What an acyl carrier protein asks of an antibody: a walk through one design run

Target, an acyl carrier protein from an unclassified Roseateles bacterium: MSTTTTEISQTLKTCLSGLAQGGAEVDLVNEDTNLFDVGIDSMNMTELVLRIEERFGLMLMPEELSADLFTRYGRLVDFVQRKLTHE
Starting antibody, heavy and light variable domains: VH: QVQLVQSGAEVKKPGSSVKVSCKASGGSVVSRIIGWVRQAPGQGLEWVGSVRQMYDTTNYARKFQGRVTITADKSSNIAYMELTSLRFEDTAVYYCARLGPYNLPQPDKIKDDDRIVWGQGTTVTVSS VL: QSALTQPPSASGSPGQSVTISCTGTYNDVRILNYISWYQQHAGKVPKLMIFEVSYRPSGVPDRFSGSKSGNTASLTVSGLQAEDEADYYCSSTPGSVLYRVFGGGTKLTVL

Acyl carrier proteins are small helical proteins that ferry growing fatty acyl chains between enzymes. Everything I describe here, structures and outcomes alike, was computed by a structural model; the effects are plausible, but nobody has tested them at the bench. Residues are numbered straight along each chain, so these are not standard antibody numbers.

The site was a helix and the loop that follows it. The target's helix offered acids (E47, E53, E54), two arginines (R51, R55) and greasy side chains (V49, L50). The loop and the start of the next helix added M59, M61, P62 and L65, a mostly greasy patch. Further off, the first helix contributed T11.

The starting antibody gripped this with both chains. Heavy R52 paired with target E53 and lay against L50. Heavy M54 and Y55 covered the greasy patch, and the side chain of Y55 also hydrogen-bonded to the backbone of L60. The long third heavy loop, from P101 to Q106, ran along E54, R55 and F56 and on to the target's first residues. On the light chain, R100 paired with E54, S96 hydrogen-bonded to E47, and V97 and L98 sat on the helix around L50. This antibody was our first parent. Each step changed one or two residues of the current parent, and a change was kept only if the prediction improved.

Step one joined two heavy-chain mutations, R52N + Y102L. Together they were predicted to be very harmful, and the parent stayed. In the parent, R52 held target E53 through opposite charges, and the ring of Y102 rested on E54. With both changed, the model could no longer settle on how the antibody docked. Asparagine has no charge to offer E53, which probably hurt, but the pair was never split, so Y102L may share the blame.

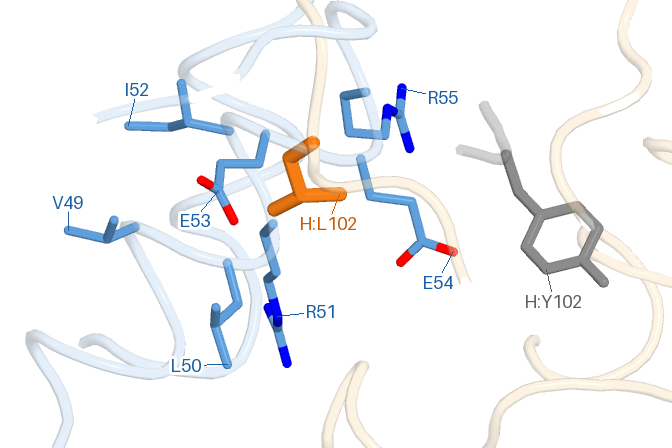
Close-up of heavy Y102L laid onto the starting design's pose, with the old side chain in gray, the new one in orange and target residues including E53, E54 and R55 in blue. Dashes in these pictures mark polar contacts in a single prediction; the text follows the consensus of the predictions, so the two can differ.

Step two was light S96N. Predicted affinity was far lower, so the parent was unchanged. The small S96 side chain had hydrogen-bonded to target E47, in the middle of the light chain's contact with the helix. Asparagine is polar too, yet the docked arrangement was lost. My guess is that the extra bulk was the trouble, in a spot filled by a small residue.

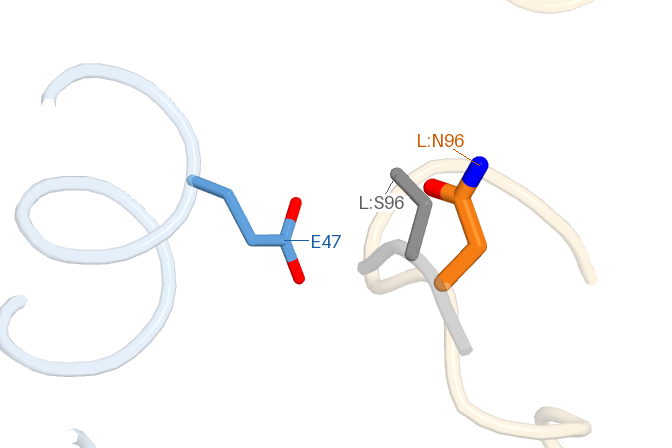
Close-up of light S96N beside target E47.

Step three was light R100K, and it was predicted to bind worse, though not drastically so. The parent was kept. R100 had formed a salt bridge with target E54. Lysine carries the same positive charge, but in the model it found no lasting partner on the target. Heavy Y102 did pick up a backbone-to-backbone hydrogen bond with E54, and light R30 no longer sat near the like-charged R51, but neither shift made up for the loss. Charge alone, it seems, was not enough here; arginine's larger charged group may matter as well.

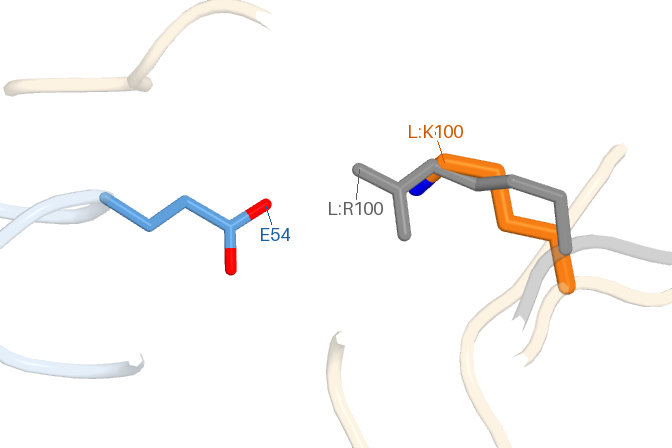
Close-up of light R100K beside target E54.

Step four was heavy R32N. It was predicted to diminish binding severely, and the parent held its place. This is a puzzling one, because R32 had only grazed target G57, L58 and M59 in the loop after the helix. Asparagine is shorter and uncharged, so it would reach less far, but such light contacts don't account for so large a drop.

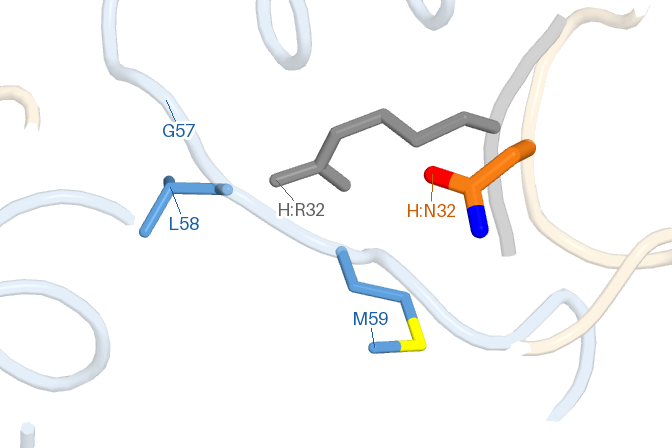
Close-up of heavy R32N laid onto the parent's pose, near target G57, L58 and M59.

Step five returned to the light chain with R100I. Predicted affinity fell again, by a moderate amount, and the parent went on unchanged. Isoleucine cannot form the salt bridge that R100 made with target E54, and the predicted docking became uncertain. Losing the positive charge opposite an acid is the likely reason. Alongside the lysine result, it suggests that this position needs the charge and also the particular shape of arginine.

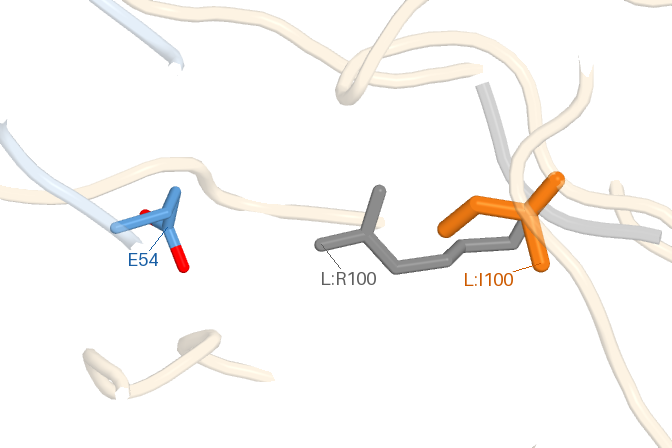
Close-up of light R100I beside target E54.

Step six combined heavy S31F + T57N. The pair was predicted to be very harmful, so neither was carried forward. S31 had rested against target M59, while T57 had only brushed T46 at the start of the helix. Afterwards the model gave no clear placement for either. Phenylalanine is far larger than serine and may have crowded the M59 contact, but the two mutations came together, and this step can't say which did the damage.

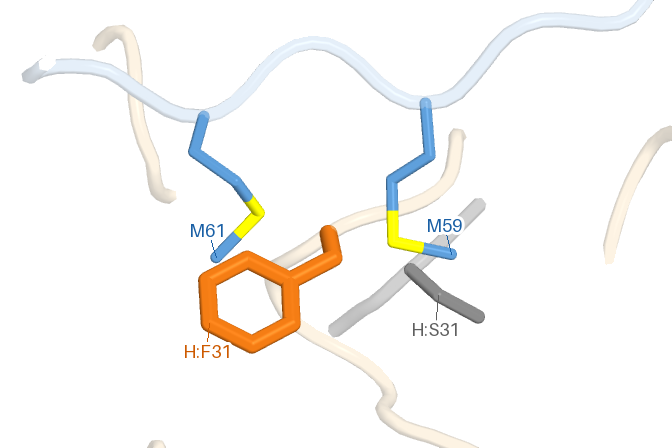
Close-up of heavy S31F near target M59 and M61.

Step seven took one mutation from each chain, heavy Q106S + light S96H. They were predicted to bind worse, by a moderate margin, and the parent remained. Heavy Q106 had reached the target's first residues, touching M1 and S2 and hydrogen-bonding to the backbone of S2. Light S96 was again the residue bonded to E47. Neither replacement had a dependable position in the new model. Histidine, like asparagine before it, is bulkier than serine, which fits the idea of a tight spot, though the shorter side chain at 106 could have contributed.

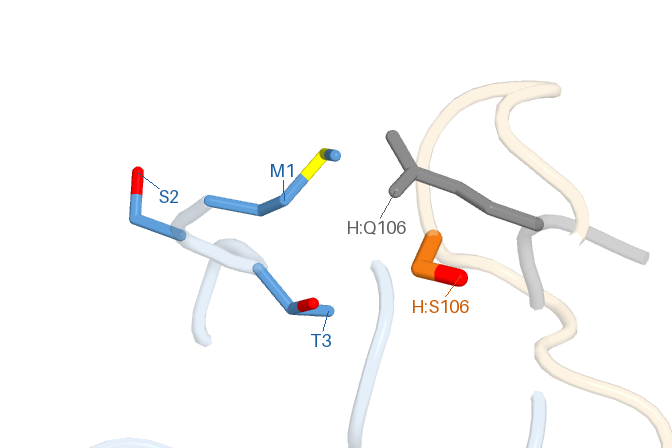
Close-up of heavy Q106S near target M1, S2 and T3.

Step eight was heavy T57H, on its own. It was predicted to be strongly harmful, and the parent stayed put. T57 made just a slight contact with target T46, so the contacts explain little of the loss. Histidine is larger and brings a polar ring, and either feature might have disturbed the fit at this edge of the helix.

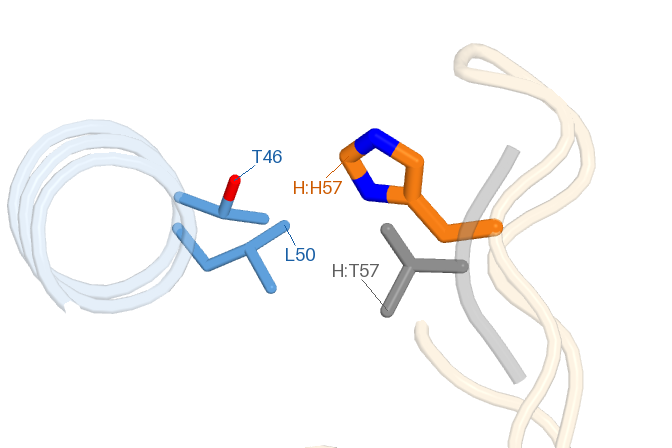
Close-up of heavy T57H near target T46 and L50.

Step nine was heavy M54L. It was predicted to be helpful, and the design carrying L54 became the new parent. M54 had lain on target M61 and P62; in the new model L54 kept M61 but not P62, and heavy P105 let go of F56. On contacts alone that looks like a small loss, so they don't explain the gain. What we can say is that leucine stayed greasy against a greasy patch, and that its more compact, less floppy side chain may have suited it.

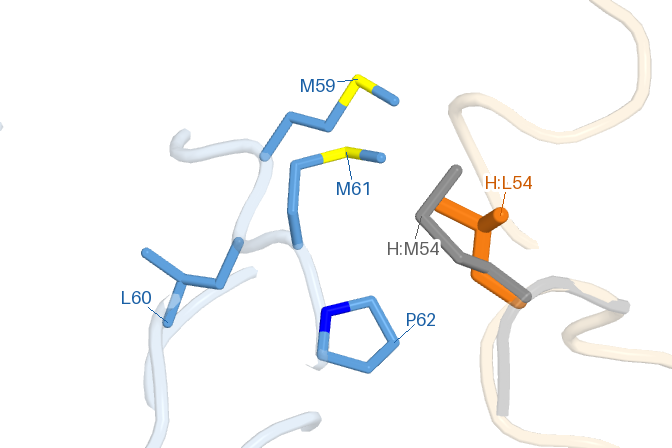
Close-up of heavy M54L against target M59, L60, M61 and P62.

Step ten was heavy R52K, made on that new parent. Predicted affinity was lower, and the L54 design remained the parent. Here the contacts were no guide. Lysine kept the salt bridge with target E53 and the contact with L50, and heavy Y55 even gained a hydrogen bond to E53. Still the prediction got worse. As at light 100, a lysine did not fully stand in for an arginine, perhaps because its charged group is smaller.

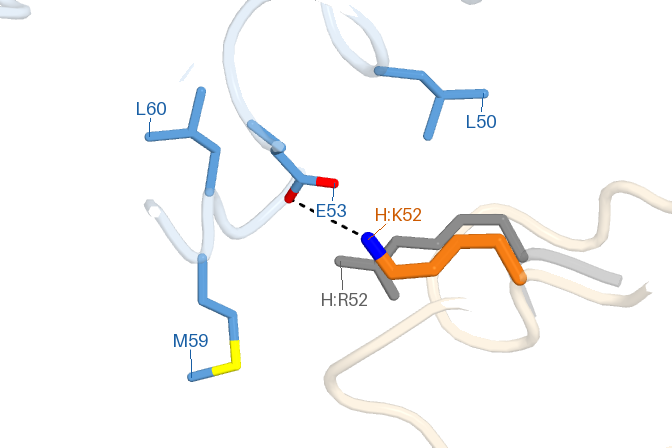
Close-up of heavy R52K near target L50, E53, M59 and L60.

Step eleven was light L98F. It was predicted to bind much worse, and the parent was retained. L98 had sat on target L50, greasy against greasy. Phenylalanine is greasy too, so the character of the side chain was not the obvious problem. Its bulk is the better suspect, since the docked pose was no longer clear.

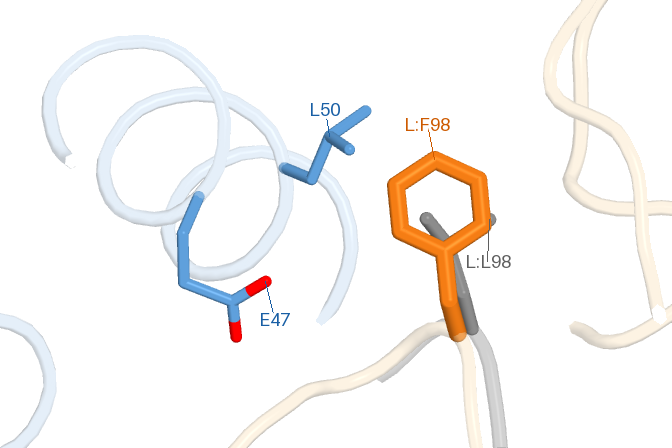
Close-up of light L98F near target E47 and L50.

Step twelve went back to heavy 32 with R32S. Predicted affinity dropped sharply, and the parent was not replaced. As with asparagine, a short, uncharged side chain took the place of an arginine that had only skimmed G57, L58 and M59 on the target. Two such replacements have now failed badly, so the arginine seems to matter more than its faint contacts in the parent implied.

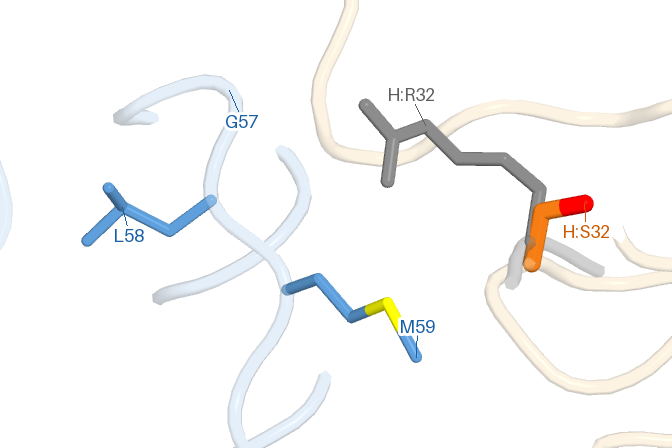
Close-up of heavy R32S laid onto the parent's pose, near target G57, L58 and M59.

Step thirteen paired heavy V30A + R52D. Together they were predicted to be severely harmful, and both were dropped. V30 had only a glancing contact with target M59. R52 was the partner of E53, and aspartate would put a negative charge where a positive one had faced that acid. Repulsion is a natural explanation, though V30A was never tested alone.

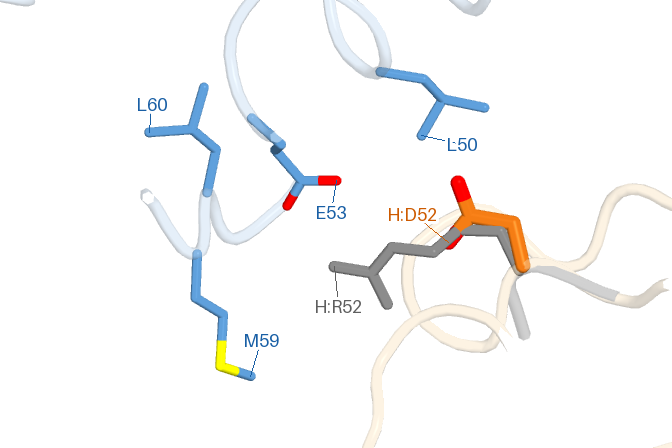
Close-up of heavy R52D laid onto the parent's pose, near target L50, E53, M59 and L60.

Step fourteen was heavy T57V. It was predicted to boost binding, and V57 joined L54 in the new parent. In the parent, T57 by now leaned on target T46, and valine did the same. The listed contact didn't change, then, but the side chain did: valine is about the size of threonine and has no polar group to satisfy. That may be why it was tolerated where asparagine, in company, and histidine, alone, were not.

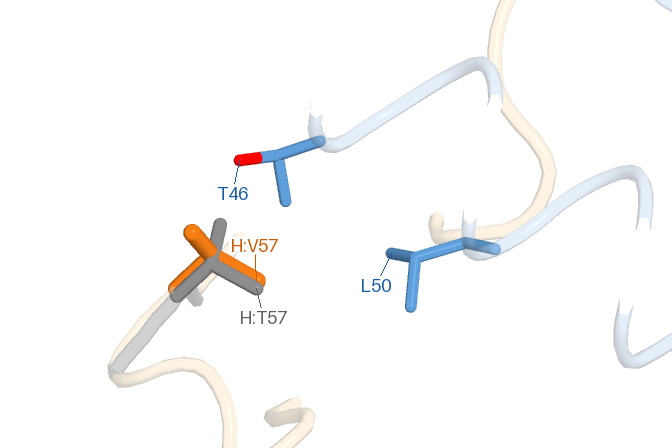
Close-up of heavy T57V near target T46 and L50.

Step fifteen joined heavy P101A + Q106K. The pair was predicted to bind better, and both entered the parent. P101 had touched target E54 and G57; the smaller A101 kept only E54. Q106 had no lasting contact in this parent, whereas K106 came close to E7. A positive charge near an acid is a plausible benefit, but the two mutations were not separated, so neither can claim the credit.

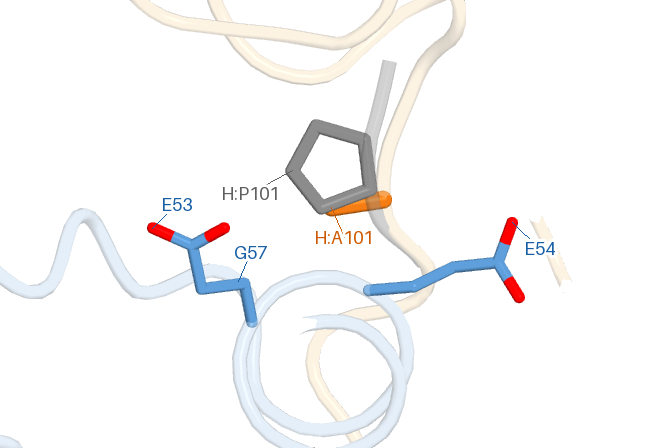
Close-up of heavy P101A near target E53, E54 and G57.

That last parent was the best design overall. It carried four heavy-chain mutations, M54L, T57V, P101A and Q106K, and was predicted to bind far better than the starting antibody.

Final antibody, heavy and light variable domains: VH: QVQLVQSGAEVKKPGSSVKVSCKASGGSVVSRIIGWVRQAPGQGLEWVGSVRQLYDVTNYARKFQGRVTITADKSSNIAYMELTSLRFEDTAVYYCARLGAYNLPKPDKIKDDDRIVWGQGTTVTVSS VL: QSALTQPPSASGSPGQSVTISCTGTYNDVRILNYISWYQQHAGKVPKLMIFEVSYRPSGVPDRFSGSKSGNTASLTVSGLQAEDEADYYCSSTPGSVLYRVFGGGTKLTVL

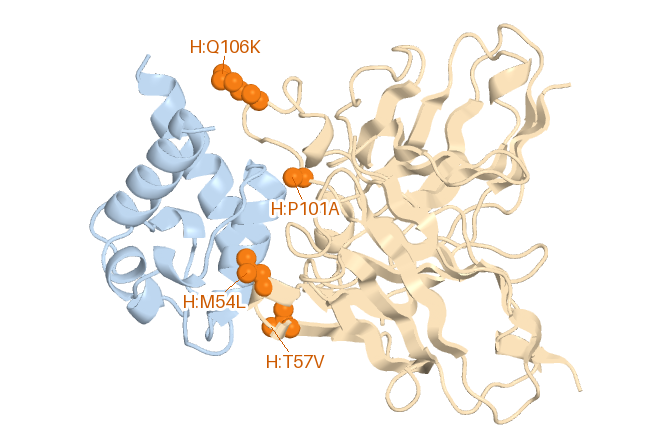
The whole final complex, with the target in pale blue, the antibody in pale orange and the side chains that differ from the start as orange spheres.

In its model, heavy L54 lay on target M61 and P62, V57 on T46, and Y55 across the greasy patch. Heavy R32 now hydrogen-bonded to the backbone of L58, heavy K111 paired with E87, and light E52 paired with R55.

So what does this target want? The predictions favor arginine opposite its acids: heavy R52 for E53 and light R100 for E54. Lysine was predicted to be worse at both, and losing the charge did not help at either, though at heavy 52 those changes came with others. Keep heavy R32 as well, since both short, uncharged replacements were predicted to be very costly. Over the greasy patch, heavy 54 favored compact leucine, and heavy 57 favored valine over larger polar side chains. On the light chain, keep 96 small and polar to meet E47, and keep leucine at 98, where phenylalanine looked too big. Heavy S31 is best left small, with some doubt, because S31F was only tried alongside T57N. Alanine at heavy 101 and lysine at heavy 106 are worth keeping as a pair until someone separates them. Heavy Y55 and light V97 were never varied, but their many modelled contacts argue for leaving them alone. Above all, avoid extra bulk in the tight spots and negative charge facing the target's acids.